Redesigning a minibinder against a tetratricopeptide repeat protein

The target is a tetratricopeptide repeat protein from Actinomycetes, or possibly one domain of it: MQEYERAVLFYEARDYAGAARILRPLVDAEPRKLGTRLLLARAYYHSAQLGRAEAELRAVLEQDPAEAYAHLVLGRTLERQNRPVEAIRHLRLAEAMTGGGARE

The starting binder, our first template, is: MSLEDMSPEELDKKLDEIKQEAEEAFEEIKAKKGVTDEEAKKQMKELDEDYSDLREFFRSWKKASGGKTKSGLKALINLIHYVERNIRKLRSS

Predicted starting complex, target first:
């Protein structure tokens, strides 16, 4: 708990690599805490560790396929990896799952 | 029967019905606009992709939770409504 709060402070200060270094052991210790794993994925995303971000997001979705925010961040991660066809599927899922996103 | 009350087996049948409805819409638009209309082709492709994503989500939700979480059911219902809206949009185009 203390370490989680420390990771959030690093994240809010935009030291994303620092946040990820704090979060990695927390995720390893409690791999089913999806909130912690999702924050780690976001820290990887913002520190341009896109492969690691993708791996953590897919782990979230394996346990909770209905996590719309994980689909959103995964879609954005895939965009940055130059995988737009796969990315748009996740971005559309995220929008539709929240009850929004009627096509224009 | 409302979607909230359906078993996974009943939801599976509902998804089959949605597929049939989409295929009917495809035949209607082909007859109305012809098979070469580029906007119709784009809309039909997008609807196929949306249905595929709906099916993949359903499979994943059943695998992850046995089809038993309320959050997953709510997401599934929203995805069903999303696909149904897109079918209606195609039919009215």
């Amino acid at each position: 708990m203390q370490e989680y709060e420390r990771a959030v402070l690093f994240y809010e200060a935009r030291d994303y690599a620092g946040a990820a270094r704090i979060l990695r052991p927390l995720v390893d210790a409690e791999p089913r805490k999806l909130g912690t794993r999702l924050l780690l994925a976001r820290a990887y995303y913002h520190s341009a560790q896109l492969g690691r971000a993708e791996a953590e997001l897919r782990a979230v979705l394996e346990q909770d396929p209905a996590e719309a925010y994980a689909h959103l961040v995964l879609g954005r991660t895939l965009e940055r990896q130059n995988r737009p066809v796969e990315a748009i599927r996740h971005l559309r899922l995220a929008e539709a799952m929240t009850g929004g996103g009627a096509r224009e | 029967m409302s979607l909230e009350d359906m078993s996974p087996e009943e939801l599976d049948k509902k998804l089959d019905e949605i597929k049939q409805e989409a295929e009917e819409a495809f035949e209607e638009i082909k007859a109305k606009k012809g098979v070469t209309d580029e906007e119709a082709k784009k809309q039909m492709k997008e609807l196929d992709e949306d249905y595929s994503d709906l099916r993949e989500f359903f499979r994943s939700w059943k695998k992850a939770s046995g089809g038993k979480t309320k959050s997953g059911l709510k997401a599934l219902i929203n995805l069903i409504h999303y696909v149904e809206r897109n079918i209606r949009k195609l039919r009215s185009s």

All structures and changes in binding described here come from prediction, with nothing measured.

1. Q: What happens when the binder receives E46→L and S60→I? A: Predicted affinity decreases sharply, and the template stays. E46 forms a salt bridge with target R103, and S60 rests against target P65. Leucine gives up the charge, while isoleucine adds branched bulk. The variant has no reliable bound structure, so neither replacement can be singled out.

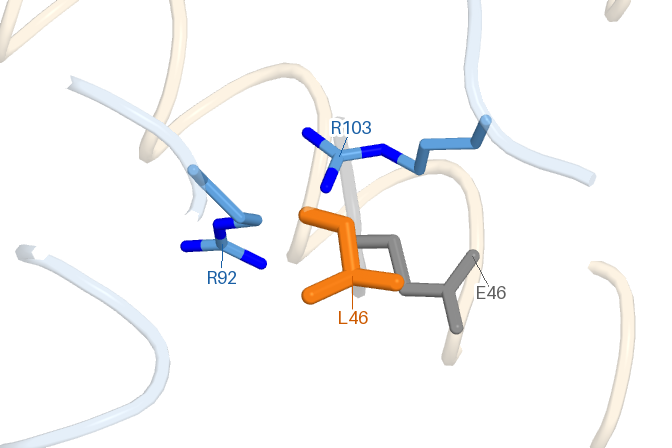
E46→L near target R92 and R103, with the old side chain in gray, the new one in orange and target residues in blue. Only one of the repeated predictions is pictured each time, with dashes for its possible hydrogen bonds; the text goes by what most predictions agree on, which may be fewer bonds.

2. Q: How does N78→V fare on binder helix 3? A: It is predicted to diminish binding greatly and is dropped. N78 hydrogen-bonds to the backbone of target M97 and touches M97 and G99. Valine's side chain cannot make that bond, which may be why no convincing complex emerges.

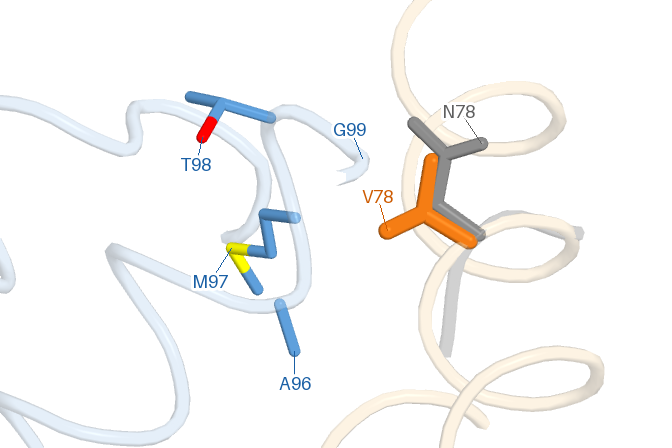
N78→V, overlaid on the earlier design's pose, beside target A96, M97, T98 and G99.

3. Q: What about S60→R together with Y82→F? A: Predicted affinity is higher, and both enter the template. R60 keeps serine's contact with target P65 and reaches target E62 for a salt bridge. F82, lacking tyrosine's hydroxyl, stays on target A96 but leaves G101 and A102. Binder E46 and D50 let go of target R103, and D50 pairs with target R92 instead. The new charge pairing plausibly helps, though the two replacements cannot be separated.

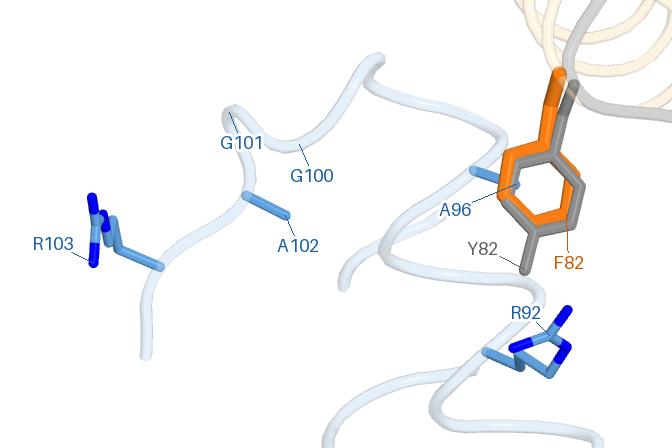
Y82→F with target R92, A96 and G100 through R103.

4. Q: What does I29→A do on binder helix 1? A: It is predicted to boost binding and is kept. Neither side chain has a lasting contact with the target, yet binder E49 and D50 gain salt bridges to target R89. The smaller residue may let the helices settle differently, an indirect effect at most.

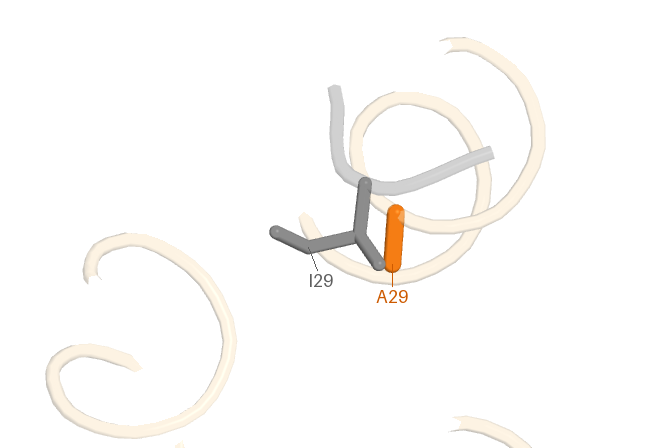
I29→A, with no target residue near enough to show.

5. Q: Suppose we combine E49→S and F57→Y? A: Predicted affinity is much lower, with no dependable pose, so the template stands. Serine cannot keep E49's salt bridge to target R89. F57 lies on target P65, A66 and M97, a nonpolar patch where tyrosine's hydroxyl might lack room or a partner. Either change could be responsible.

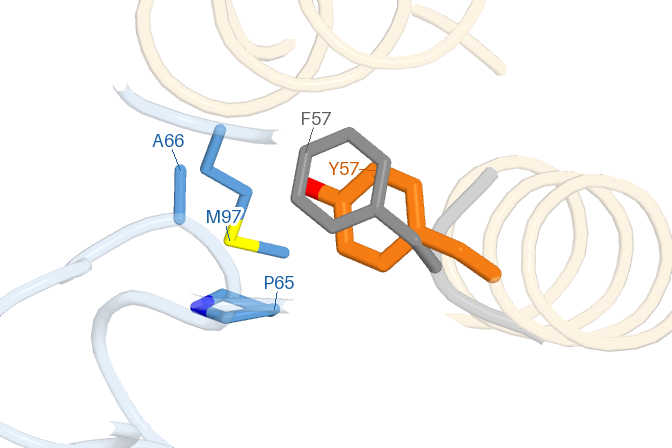
F57→Y beside target P65, A66 and M97.

6. Q: And Q43→E, on binder helix 2? A: This is expected to enhance affinity, and it joins the template. Position 43 makes no persistent target contact before or after, so contacts do not explain the gain. Added negative charge might suit the target's arginines from a distance.

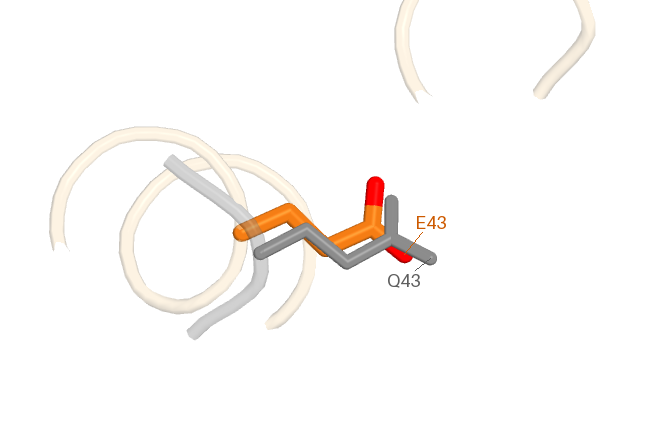
Q43→E, with no target residue within drawing range.

7. Q: What follows from P8→L with D48→S? A: Predicted affinity increases, and both are carried forward. Neither position holds on to the target in either form, but binder K63 gains a salt bridge with target E62. Replacing proline could change how helix 1 begins, though how either replacement brings about the gain is unclear.

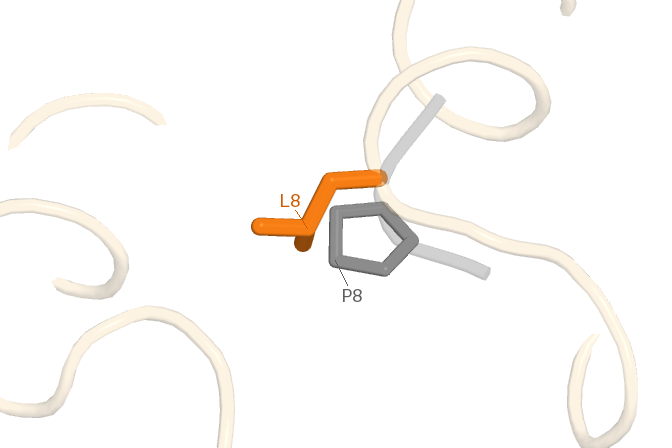
P8→L, with no target residue close enough to appear.

8. Q: How do K63→D and F82→L compare with this template? A: The pair is predicted to be very harmful and is discarded. Aspartate puts a negative charge where K63 pairs with target E62. Leucine removes the flat ring that now lies against target R92 and A96. Repulsion and poorer packing are both plausible, but there is no trustworthy complex to inspect.

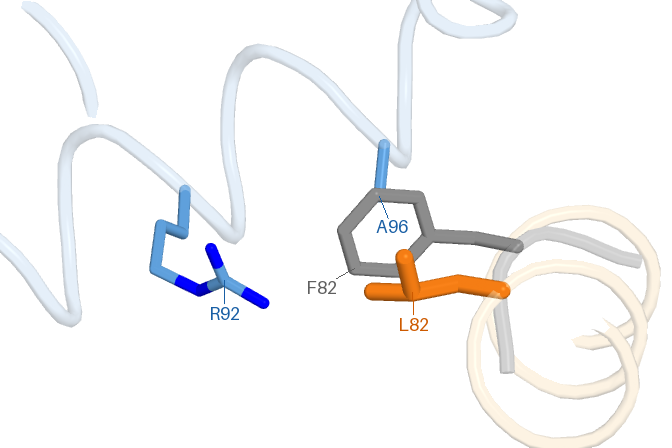
F82→L next to target R92 and A96.

9. Q: What if the binder takes E49→A and D53→Q? A: Predicted affinity is lower, and neither is kept. E49 by now only grazes target R89, and alanine has no stable contact. D53 forms a salt bridge with R89 and touches target L93, whereas glutamine leans on R89 and hydrogen-bonds to its backbone. Binder E46 also loses its current packing and salt bridge with target R92. A neutral amide seems a poor substitute for charge here, although E49→A may contribute.

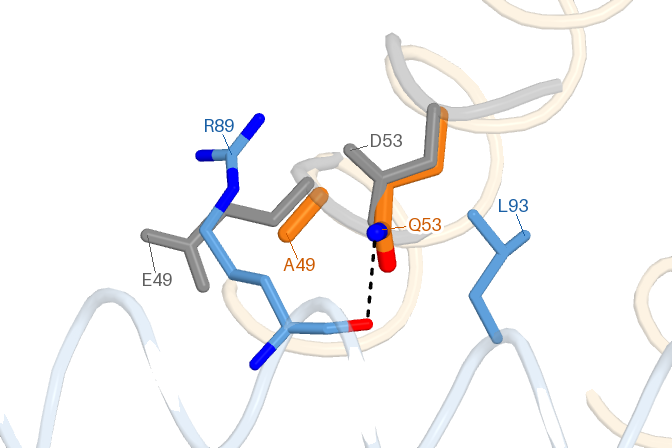
D53→Q and E49→A with target R89 and L93.

10. Q: What comes of K63→R plus S71→R? A: They are predicted to be harmless but bring no clear gain, so the template is unchanged. R63 preserves lysine's salt bridge to target E62. S71 just brushes target A66, while R71 pairs with target D64 and E67. Exposed charge pairs can add little, perhaps because water already satisfies those charges.

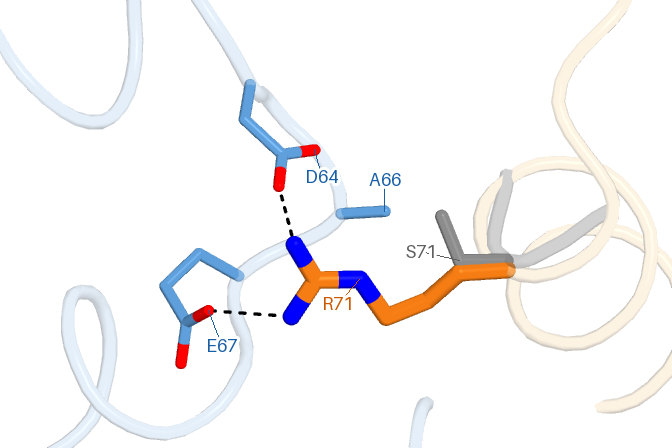
S71→R near target D64, A66 and E67.

11. Q: Where do D53→E and A64→Y take us? A: They are expected to reduce affinity severely, and we leave them behind. Glutamate keeps D53's charge but lengthens the side chain that meets target R89 and L93. Tyrosine puts a large ring where A64 sits against target P65. Altered reach or crowding could explain why no credible pose is found.

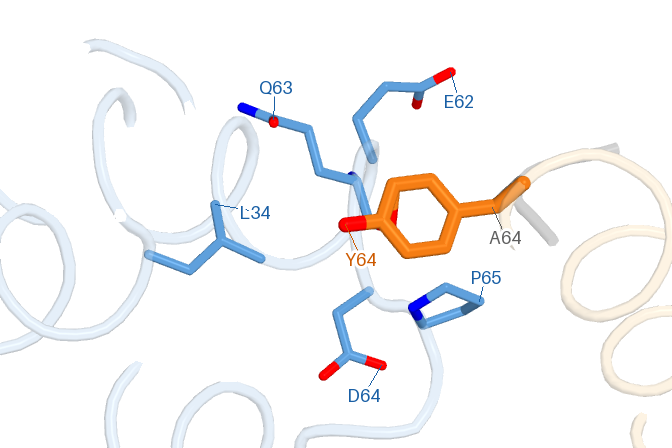
A64→Y with target L34, E62, Q63, D64 and P65.

12. Q: What is the effect of G72→A on binder helix 3? A: Predicted affinity decreases steeply, so glycine stays. G72 makes only glancing contact with target A66, yet the alanine variant cannot be placed reliably on the target. Even one methyl group may be too much for the gap, or the binder's backbone may need glycine here.

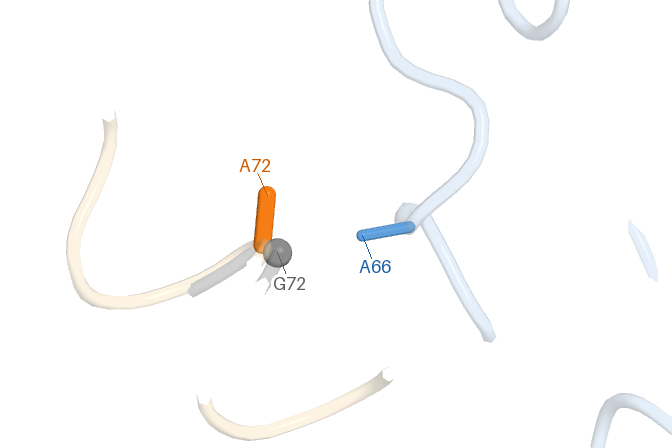
G72→A beside target A66.

13. Q: And A75→L, one turn along that helix? A: Leucine is predicted to diminish binding drastically and is not adopted. A75 nestles against target M97, and the variant yields no well-defined complex. Although leucine suits methionine chemically, its bulk probably does not fit the space alanine fills.

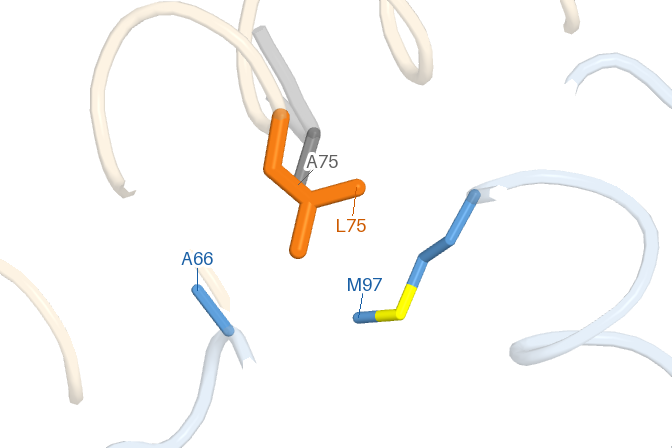
A75→L near target A66 and M97.

14. Q: What does F57→R do? A: Predicted affinity is far lower, and the template keeps phenylalanine. Its ring covers target P65, A66 and M97, while arginine brings a flexible, charged chain to that nonpolar surface. Burying the charge is probably costly, and the bound arrangement becomes uncertain.

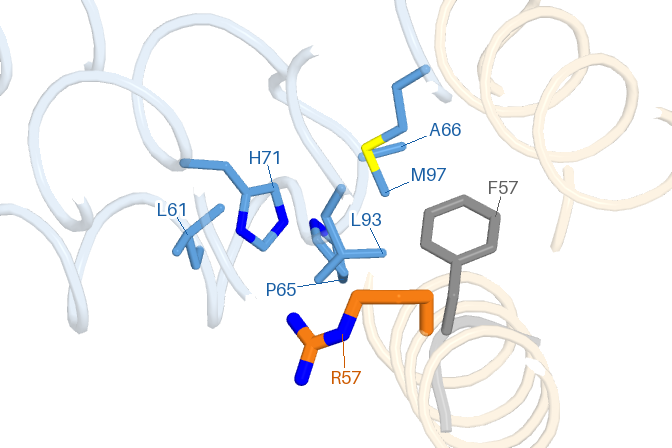
F57→R with target L61, P65, A66, H71, L93 and M97.

15. Q: How about E46→D with F57→L? A: This variant is expected to reduce affinity greatly and is set aside. D46 still touches target R92 but lacks glutamate's salt bridge. L57 meets the same target residues as the ring: P65, A66 and M97. Binder R60 gains a hydrogen bond to the backbone of target L61, but binder K63 loses target E62, and binder L79 loses target A96 and M97. The interface seems to shift, and either replacement could be behind it.

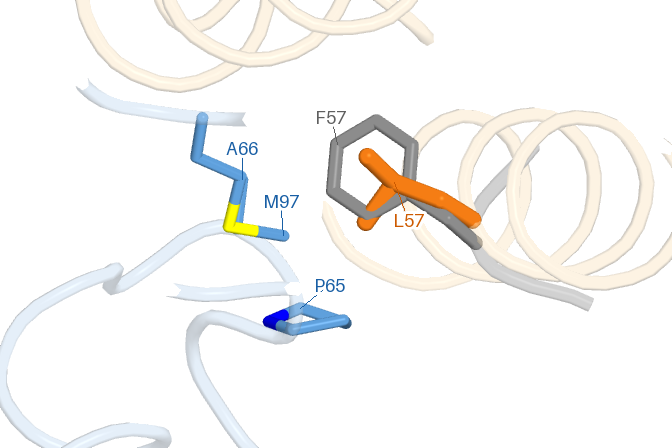
F57→L beside target P65, A66 and M97.

16. Q: What does E46→L do by itself? A: Predicted affinity is about the same, and the template retains glutamate. Leucine gives up the salt bridge to target R92 but still lies against that residue, so the charge appears dispensable. This casts suspicion on S60→I in variant 1 and F57→L in variant 15. It proves neither, since the first used another template and the second put aspartate at 46.

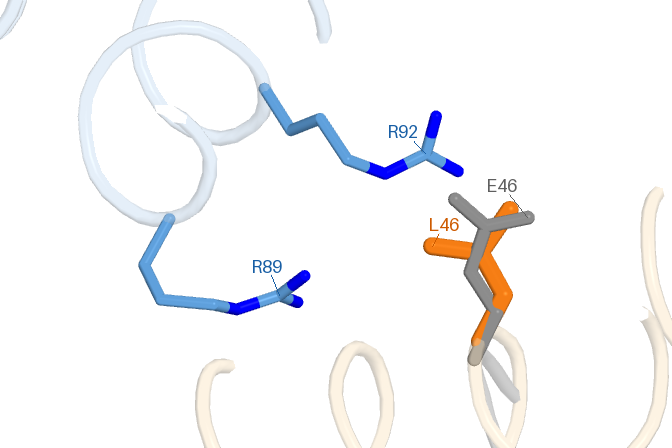
E46→L with target R89 and R92.

17. Q: What happens with F57→E and A64→E? A: Together they are predicted to be highly harmful, and the template is unchanged. F57's nonpolar contacts with target P65, A66 and M97 and A64's contact with P65 are now left to carboxylates. Those charges may be hard to bury, especially near the target's acidic E62 and D64. No reliable pose is available to apportion the loss.

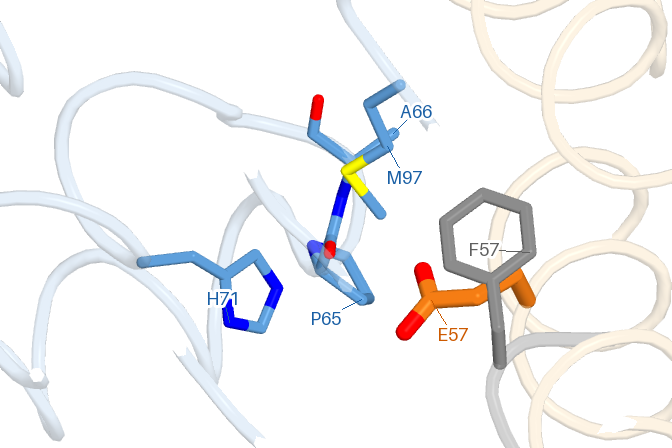
F57→E near target P65, A66, H71 and M97.

18. Q: How do E49→D and A64→L fare? A: Predicted affinity decreases, and both are dropped. D49 turns a faint contact with target R89 into packing and a salt bridge, and L64 stays on target P65. Binder R60 adds a hydrogen bond to the backbone of target E62. However, binder K63 loses its salt bridge to E62, and binder L79 comes away from target L93 and A96. The bulkier residue at 64 may nudge the binder aside, though it is not tested alone.

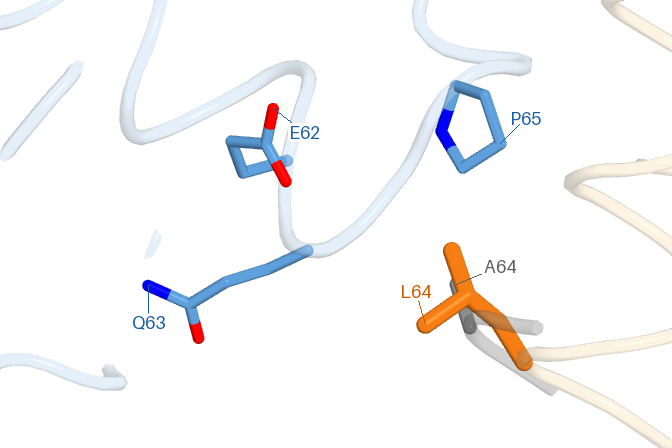
A64→L with target E62, Q63 and P65.

19. Q: What about D53→H with L79→I? A: The combination is predicted to diminish binding heavily and is not kept. Histidine removes the negative charge that pairs with target R89. Isoleucine branches closer to the backbone than L79, which fits against target L93, A96 and M97. Lost charge or changed shape could each account for the absence of a convincing complex.

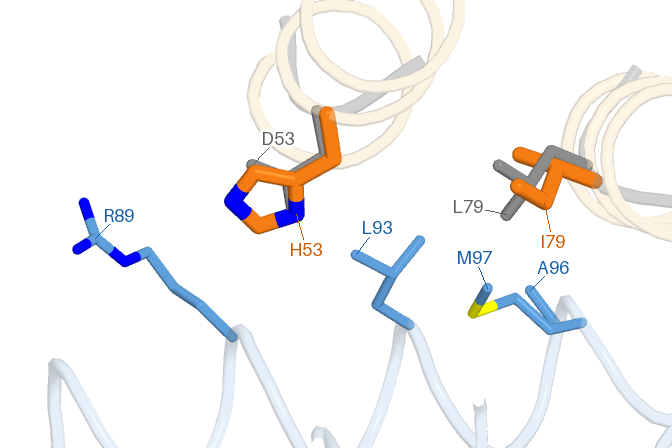
L79→I and D53→H with target R89, L93, A96 and M97.

The best design is variant 7, whose predicted affinity is far higher than the starting binder's. It carries P8→L, I29→A, Q43→E, D48→S, S60→R and Y82→F: MSLEDMSLEELDKKLDEIKQEAEEAFEEAKAKKGVTDEEAKKEMKELSEDYSDLREFFRRWKKASGGKTKSGLKALINLIHFVERNIRKLRSS

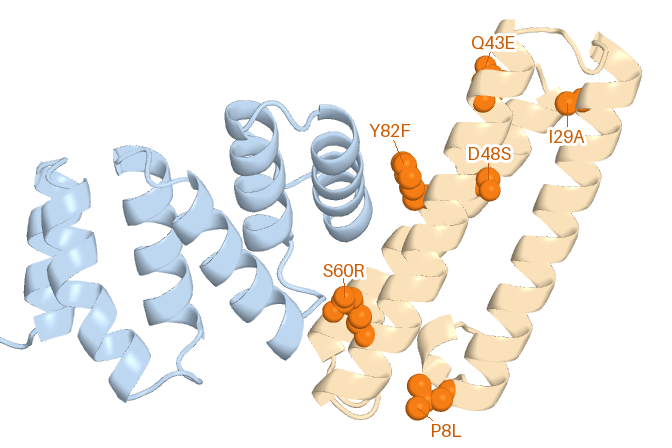
The whole final complex, with the target in pale blue, the binder in pale orange and side chains that differ from the start as orange spheres.

The predictions favor a closely fitted nonpolar center on binder helices 2 and 3. Binder F57 covers target P65, A66 and M97, binder L79 meets target L93, A96 and M97, and binder F82 lies on target R92 and A96. Binder G72 and A75 should stay small, as probably should A64, and N78 should keep its amide for the backbone of target M97.

Around that center, they favor complementary charges: binder D53 for target R89, binder D50 for target R92, and binder R60 with lysine or arginine at 63 for target E62. Binder position 46 accepts glutamate or leucine, and positions away from the interface can help indirectly.

The predictions argue against charge at binder position 57, added bulk at 72 or 75, and valine at 78. Changes at 53, 64 and 79 also look risky, though each is tested only alongside another replacement. Extra salt bridges at the rim do not by themselves promise higher predicted affinity.